Designing a minibinder for dihydroneopterin aldolase

The target is dihydroneopterin aldolase from an Elusimicrobiota bacterium.

Target sequence: MDAINVIGIELWLKLGCTPAERAFPQRVELDVRLEGDWAAAGRWDDLARSVDYAAVTAGLRRLLEKKPRRLLETVAEDAARWVLKRTPARAVGIKARKRALPGIRFAEVEIYRAAAR

Starting binder sequence: DQLERLRERAEEELRRSSSREITLRFPYKNGDRSISITLRFRRHTRVTAENLERFYELRARVLKEFQRIGASKEEIYRLSEILDEIFELAYRSQ

This is the structural model for those sequences.
């Protein structure tokens, strides 16, 4: 299925399992893969049949930066749910990554969720 | 750039000193306001829940001080990344 990929969305999220870790935002990057029937948008040069990735980015930032979370998995789930609710995507892939521990460059969660038919 | 100089000083102290605990005092100016940032961190070769929590507490204290003197959101984000880098450098610095 055709996809629109929005890669490297930079967010600053209050995230972590302890109050000290969550006290100030951490940098989190998201990749959003929007699967859908995008052929008509491309054929007819019709934005209405596609996805406004600026609006997706702004909406995700608003959703995710306003509320603390413990788990990166929860960030990914909330992002996927929002995308499927707010876009015509038939499925969404989310990768969410943050600086991990020393010795590990990133910790990344990857999920895939399909819209209910 | 004051924040990049802080990072450089932390790198130098970790390279130069053989001490298990490093204390770095760094003046920072925001307009006509000034604070002295005190970083106290330990060398370690193993990441444990205890040294992670100690680091997060240090990080929160330092960022709170920046916020108190009116540092911008951008400056706080840059400092938070620099603190994370310093913690990484302290790992395996022995």
């Amino acid at each position: 299925m055709d996809a629109i990929n929005v890669i490297g969305i930079e967010l600053w999220l209050k995230l972590g399992c302890t109050p000290a870790e969550r006290a100030f935002p951490q940098r989190v990057e998201l990749d959003v893969r929007l699967e859908g029937d995008w052929a008509a948008a491309g054929r007819w040069d019709d934005l209405a049949r596609s996805v406004d990735y600026a609006a997706v980015t702004a909406g995700l930032r608003r959703l995710l930066e306003k509320k603390p979370r413990r788990l990166l998995e929860t960030v990914a789930e909330d992002a996927a749910r929002w995308v499927l609710k707010r876009t015509p995507a038939r499925a969404v892939g989310i990768k969410a990554r943050k600086r991990a521990l020393p010795g590990i460059r990133f910790a990344e969660v990857e999920i895939y969720r399909a819209a209910a038919r | 750039d004051q924040l990049e100089r802080l990072r450089e000083r932390a790198e130098e102290e970790l390279r130069r000193s053989s001490s298990r605990e490093i204390t770095l005092r760094f003046p920072y100016k925001n307009g006509d306001r000034s604070i002295s940032i005190t970083l106290r961190f330990r060398r370690h070769t193993r990441v444990t829940a205890e040294n992670l929590e100690r680091f997060y507490e240090l990080r929160a204290r330092v960022l709170k001080e920046f916020q108190r003197i009116g540092a911008s959101k951008e400056e706080i984000y840059r400092l938070s990344e620099i603190l994370d880098e310093i913690f990484e450098l302290a790992y395996r610095s022995q």

All structures and binding outcomes here are computed, not measured.

In the binder, Leu52 rests on target Leu101, while Glu88 meets target Pro102 and hydrogen-bonds to the Gly103 backbone. With the swaps Leu52→Ala and Glu88→Lys, would you call the binder stronger or weaker?

Prediction: Weaker. Ala52 hardly reaches Leu101, and Lys88 trades the hydrogen bond for a place beside target Arg99. Lost packing and repulsion between positive charges could both contribute.

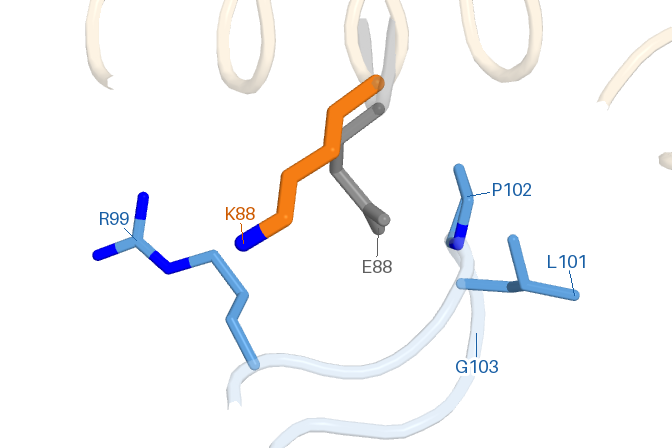
Glu88→Lys near target Arg99, Pro102 and Gly103, with the old side chain gray, the new one orange and target residues blue. Only one of the repeated predictions is pictured each time, with dashes for its possible hydrogen bonds; the discussion ignores those that don't recur across predictions.

Binder Lys64 lies against target Phe24, and Tyr77 against target Trp12 and Pro25. What is the expected effect of Lys64→Glu with Tyr77→Phe?

Prediction: Diminished binding. Both new residues keep the same partners, so the contacts do not explain the decline.

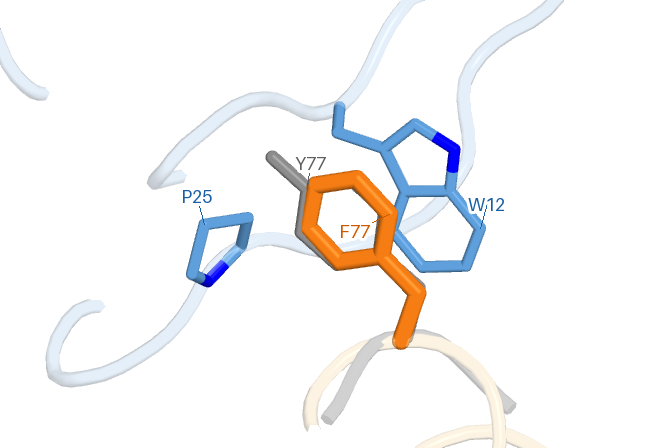
Tyr77→Phe beside target Trp12 and Pro25.

Binder Glu57 grazes target Ala20, and Tyr77 again spans target Trp12 and Pro25. After Glu57→Met and Tyr77→Ile, does the binder do worse or better than the best design so far?

Prediction: It binds worse. Met57 still only grazes Ala20, and Ile77 keeps Trp12 but leaves Pro25. Like phenylalanine, isoleucine lacks tyrosine's polar group, which may matter here.

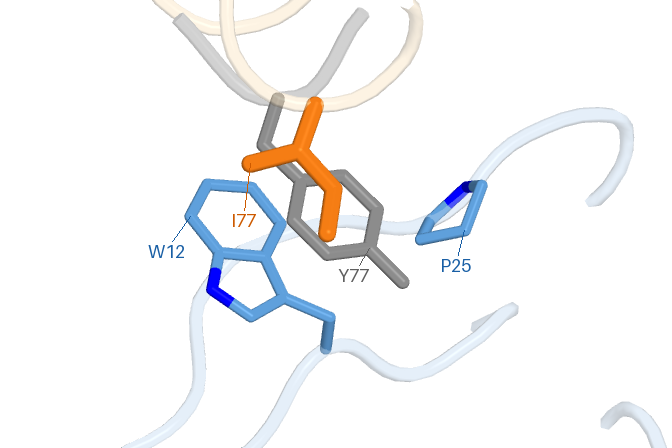
Tyr77→Ile beside target Trp12 and Pro25.

In the binder's second helix, Ala60 skims target Ala20, Ala23 and Phe24, and Gln67 leans on Phe24. What do Ala60→Thr and Gln67→Tyr do to affinity?

Prediction: They lower it sharply. The binder can no longer be placed reliably, so its new contacts are unknown. Threonine suits helices poorly, but either swap could be responsible.

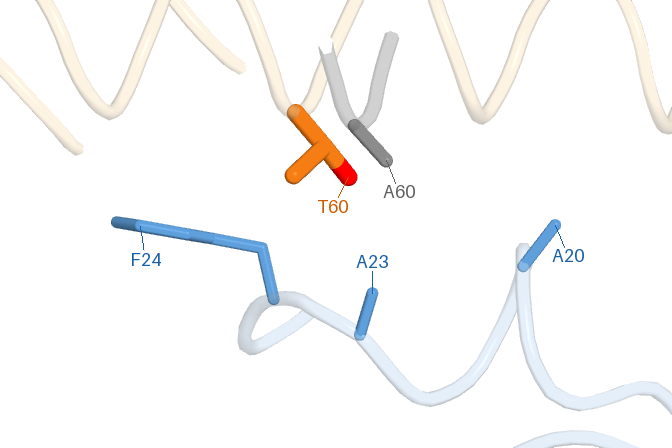
Ala60→Thr near target Ala20, Ala23 and Phe24.

Binder Glu53 hydrogen-bonds to target Thr18, and Ala60 sits lightly by target Phe24. How do Glu53→Ala and Ala60→Pro alter the interaction?

Prediction: It is greatly diminished. Pro60 meets Phe24, but Ala53 lets go of Thr18. Binder Tyr56 also leaves target Ala20, and binder Arg59 loses its hydrogen bond to the target's Pro25 backbone. Proline may distort the helix carrying them all.

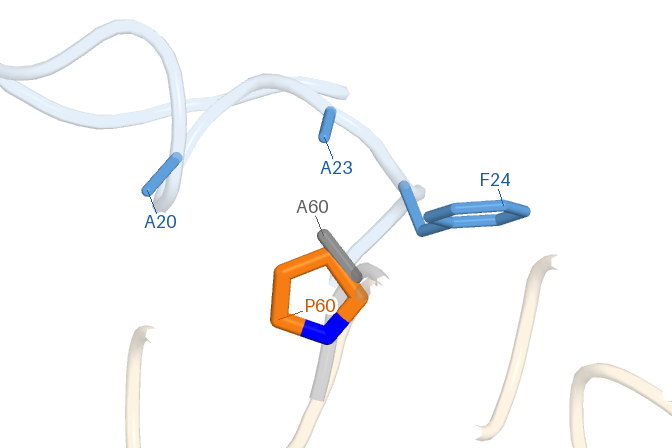
Ala60→Pro near target Ala20, Ala23 and Phe24.

In the binder's third helix, Glu85 only brushes target Arg99, and Phe87 rests on target Pro102. Would a variant with Glu85→Asp and Phe87→Leu outcompete the best design so far?

Prediction: Yes, plausibly, and both swaps are carried forward. Asp85 forms a salt bridge with Arg99, while Leu87 keeps the Pro102 contact. The shorter acid may place its charge better.

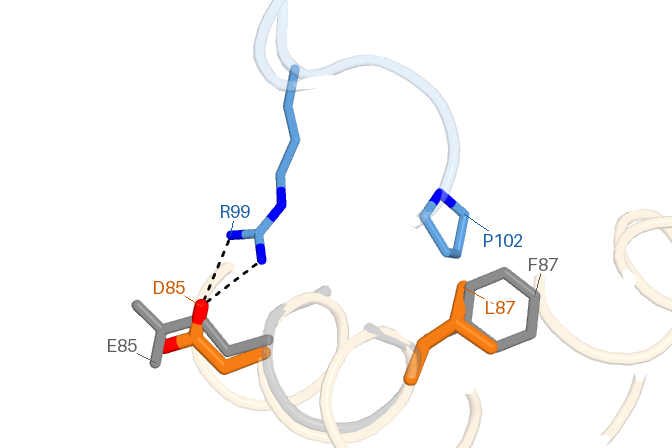
Phe87→Leu and Glu85→Asp beside target Arg99 and Pro102.

Binder Glu88 lies on target Pro102, while Arg92 has no lasting partner on the target. Would Glu88→Ala with Arg92→Ser give a stronger or weaker binder?

Prediction: Weaker. Ala88 scarcely reaches Pro102, and Ser92 makes no lasting contact either. The lost packing at 88 is the likelier cause, though the swaps are not separated.

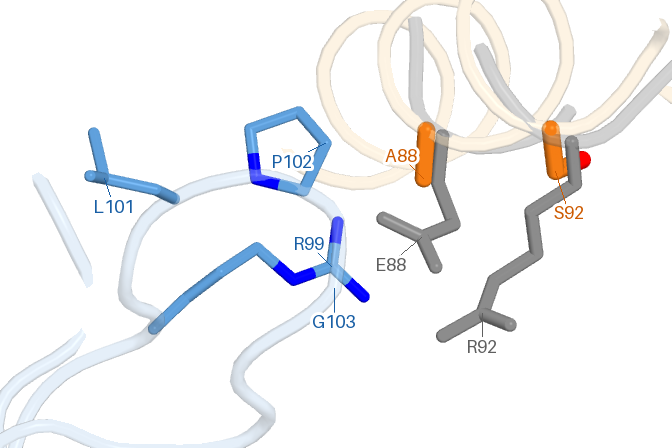
Glu88→Ala and Arg92→Ser, with target Arg99, Leu101, Pro102 and Gly103.

Binder Tyr56 covers target Ala20 and Glu21, and Lys64 flanks target Phe24. What effect would you expect from Tyr56→Arg and Lys64→Arg?

Prediction: Essentially none, so neither is kept. Arg64 stays on Phe24. Arg56 gives up Ala20 but makes a salt bridge with Glu21 and a hydrogen bond to the target's Ala100 backbone, perhaps an even exchange.

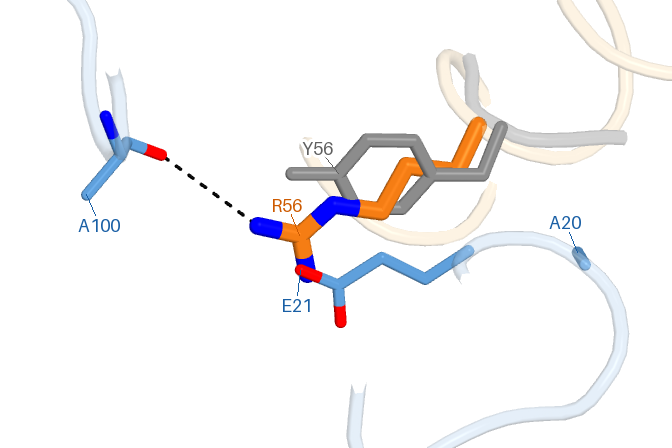
Tyr56→Arg near target Ala20, Glu21 and Ala100.

Binder Glu53 bonds to target Thr18, and Leu63 nestles against target Phe24. Is binding worse or better after Glu53→Ile and Leu63→Phe?

Prediction: Far worse. Ile53 loses Thr18. Phe63 stays on Phe24, but binder Arg59 and Ser80 replace Lys64 and Gln67 around that ring, and Tyr77 leaves target Pro25. The bulkier residue may force this rearrangement.

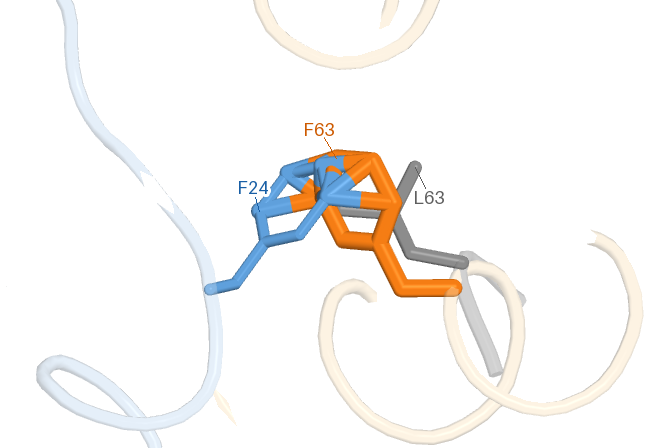
Leu63→Phe against target Phe24.

Binder Ala60 lightly touches target Ala20, Ala23 and Phe24, and Leu63 presses on Phe24. What do Ala60→Lys and Leu63→Met do to affinity?

Prediction: Nothing meaningful, and neither is kept. Lys60 reaches Ala23, Met63 holds Phe24, and binder Glu57 settles on Ala20. Position 60 seems to have room for a long side chain, and both newcomers are flexible and comfortable in helices.

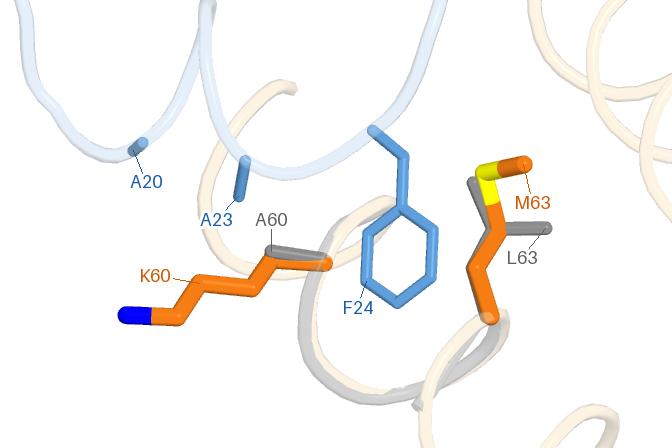
Ala60→Lys and Leu63→Met near target Ala20, Ala23 and Phe24.

With binder Ala60 skimming target Ala20, Ala23 and Phe24, and Glu88 on target Pro102, how would Ala60→Ser and Glu88→Leu change the interaction?

Prediction: It is much diminished. Ser60 keeps the same faint contacts, and Leu88 touches both Pro102 and target Arg99, so lost packing is no explanation. Serine's low helix preference or the missing negative charge near Arg99 might be.

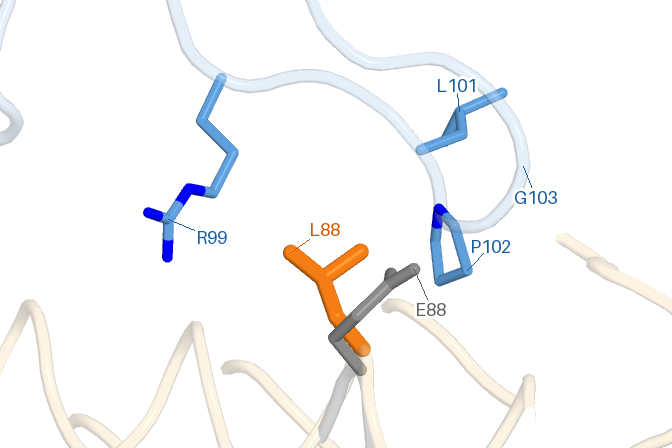
Glu88→Leu near target Arg99, Pro102 and Gly103.

Binder Glu53 holds target Thr18, and Leu63 meets target Phe24. Would Glu53→Ser with Leu63→Phe outcompete the best design so far?

Prediction: No, it would plausibly lose by a wide margin. Ser53 is polar but apparently too short to hold Thr18. Phe63 remains on Phe24, where binder Arg59 again moves in as Lys64 and Gln67 move off. Either change could carry the cost.

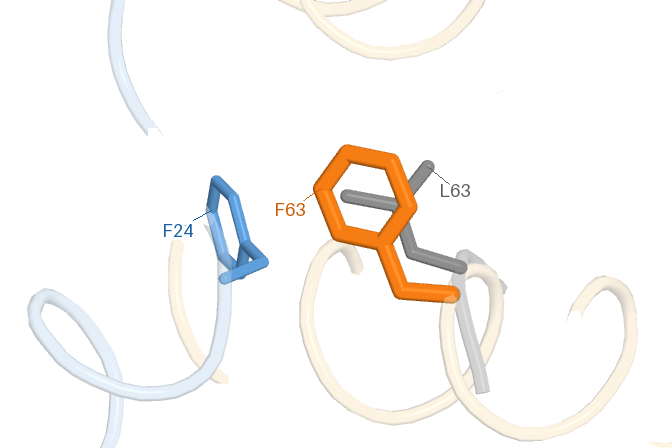
Leu63→Phe against target Phe24.

Binder Lys64 borders target Phe24, while Ser80 just grazes target Trp12 and Pro25. Do Lys64→Ser and Ser80→Lys make a stronger or weaker binder?

Prediction: Neither; it is comparable, and the swaps are dropped. Ser64 nearly loses Phe24, while Lys80 reaches Pro25 and target Gln26. The effects may cancel, or both may be small.

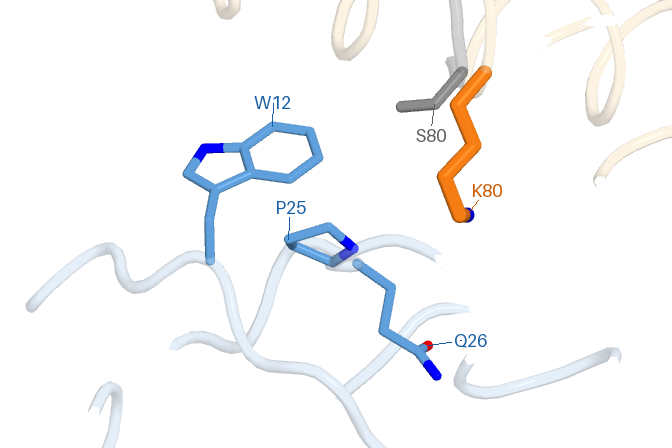
Ser80→Lys near target Trp12, Pro25 and Gln26.

Binder Ser80 makes only glancing contact with target Trp12 and Pro25, and Asp84 lies against target Arg99 with a backbone hydrogen bond. What should Ser80→Thr and Asp84→Trp do to binding?

Prediction: They enhance it, and both are carried forward. Thr80 meets Trp12, and Trp84 spreads over target Arg99, Ala100 and Leu101. Binder Glu81 gains contact with target Arg27 and a salt bridge to Arg99, while binder Arg59 bonds to the target's Glu21 backbone. The added methyl group and broad ring probably bury more surface, though their shares are unknown.

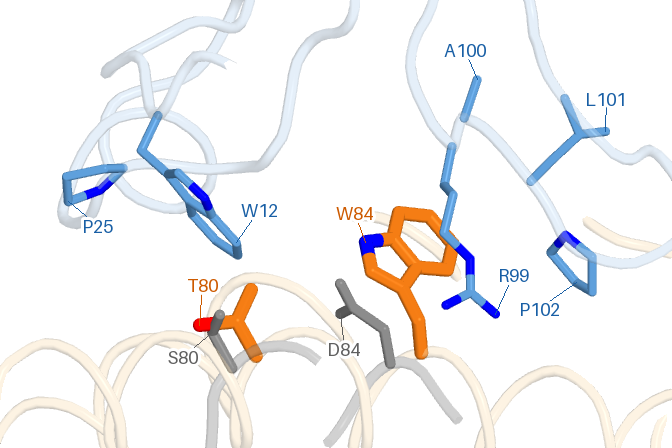
Asp84→Trp and Ser80→Thr near target Trp12, Arg99, Ala100 and Leu101.

Binder Leu63 sits on target Phe24, and Glu81 touches target Trp12 and Arg27 while pairing with Arg99. After Leu63→Glu and Glu81→Lys, is the binder worse or better?

Prediction: It binds far worse. Glu63 puts a charge against Phe24's nonpolar ring. Lys81 pairs with target Glu10, but loses the Arg99 bridge and sits near positive Arg27. Binder Leu52 and Gln67 also lose their partners. Both new charges look poorly matched to their surroundings.

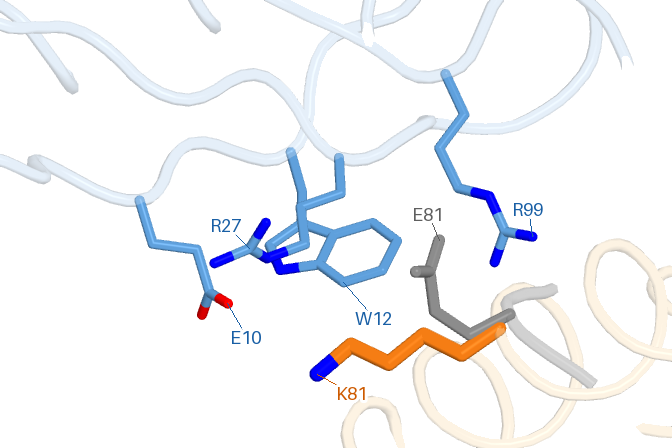
Glu81→Lys among target Glu10, Trp12, Arg27 and Arg99.

Binder Tyr56 lies over target Ala20 and Glu21, and Tyr77 over target Trp12 and Pro25. What do Tyr56→His and Tyr77→His do to affinity?

Prediction: It holds steady, and both tyrosines stay. His56 keeps both partners, His77 keeps only Trp12, and binder Arg59 gains hydrogen bonds to the target backbone at Phe24 and Pro25. A polar ring may stand in for tyrosine, with Arg59 possibly compensating.

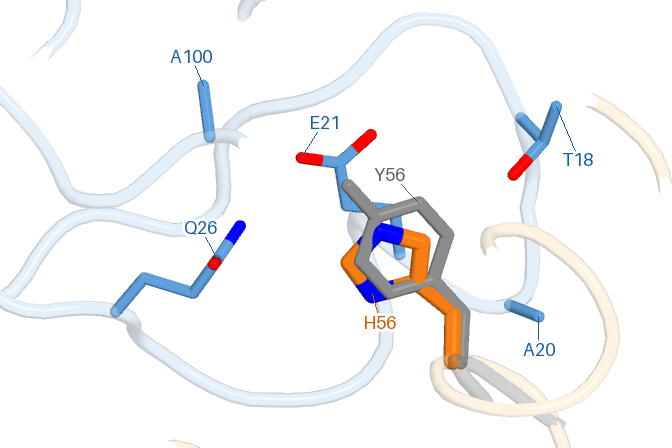
Tyr56→His near target Ala20 and Glu21.

Binder Leu52 contacts target Leu101, and Leu87 contacts target Pro102. How do Leu52→Met and Leu87→Phe alter the interaction?

Prediction: It is about the same, so neither is kept. Met52 only brushes Leu101 and its neighbors, Phe87 holds Pro102, and binder Tyr91 leaves target Gly103. Since restoring Phe87 changes little here, the earlier predicted gain may owe more to Asp85.

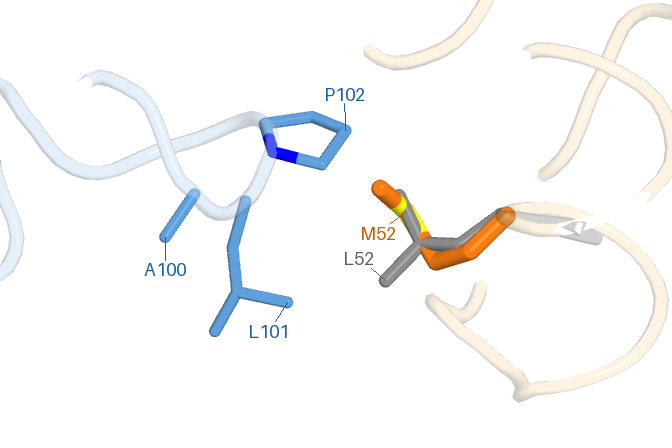
Leu52→Met near target Ala100, Leu101 and Pro102.

Binder Phe41, in a strand, has no lasting target contact, and Glu57 grazes target Ala20. Would Phe41→Leu with Glu57→Gln outcompete the best design so far?

Prediction: Plausibly not; they look evenly matched, and nothing is kept. Leu41 stays clear of the target and Gln57 still grazes Ala20, so the interface hardly changes.

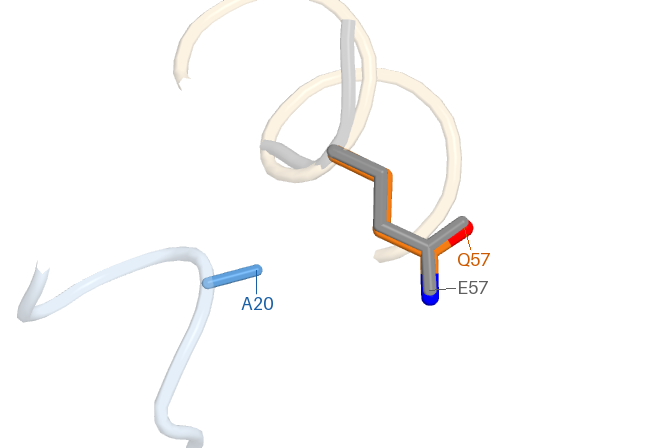
Glu57→Gln beside target Ala20.

Binder Arg40, in the same strand, also lacks a target partner, while Glu57 skims target Ala20. Would you call the Arg40→Ile and Glu57→Gln variant stronger or weaker?

Prediction: Neither, and these swaps are dropped too. Ile40 finds no partner, and Gln57 touches Ala20 just as lightly. Both positions seem peripheral.

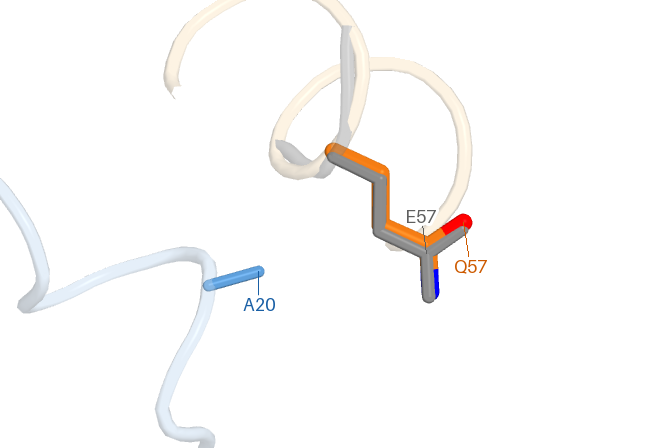
Glu57→Gln beside target Ala20.

The best design overall carries Ser80→Thr, Asp84→Trp, Glu85→Asp and Phe87→Leu, all in the third helix. It is predicted to bind far better than the start, with a confidently modelled interface.

Final binder sequence: DQLERLRERAEEELRRSSSREITLRFPYKNGDRSISITLRFRRHTRVTAENLERFYELRARVLKEFQRIGASKEEIYRLTEILWDILELAYRSQ

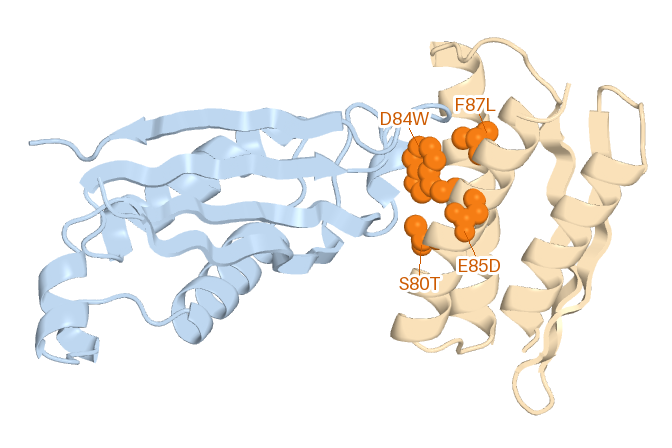
The final complex, with the target pale blue, the binder pale orange and side chains that differ from the start as orange spheres.

What does this target want? Along its loop from Arg99 to Gly103, the predictions favor acidic binder residues at 81, 85 and 88, tryptophan at 84, and nonpolar contact from Val47, Leu52, Tyr91 and leucine or phenylalanine at 87. Against target Trp12, they favor threonine at 80 and a polar ring at 77.

On the binder's second helix, they favor Glu53 for target Thr18, tyrosine, histidine or arginine at 56 for target Glu21, and Arg59 for the target backbone. Target Phe24 appears to suit leucine or methionine at 63, flanked by Lys64 and Gln67.

The predictions argue against lysine at 81 or 88, replacing Glu53 or Glu88, phenylalanine or glutamate at 63, and poor helix formers at 60. Because every swap came with a partner, these preferences remain inferences.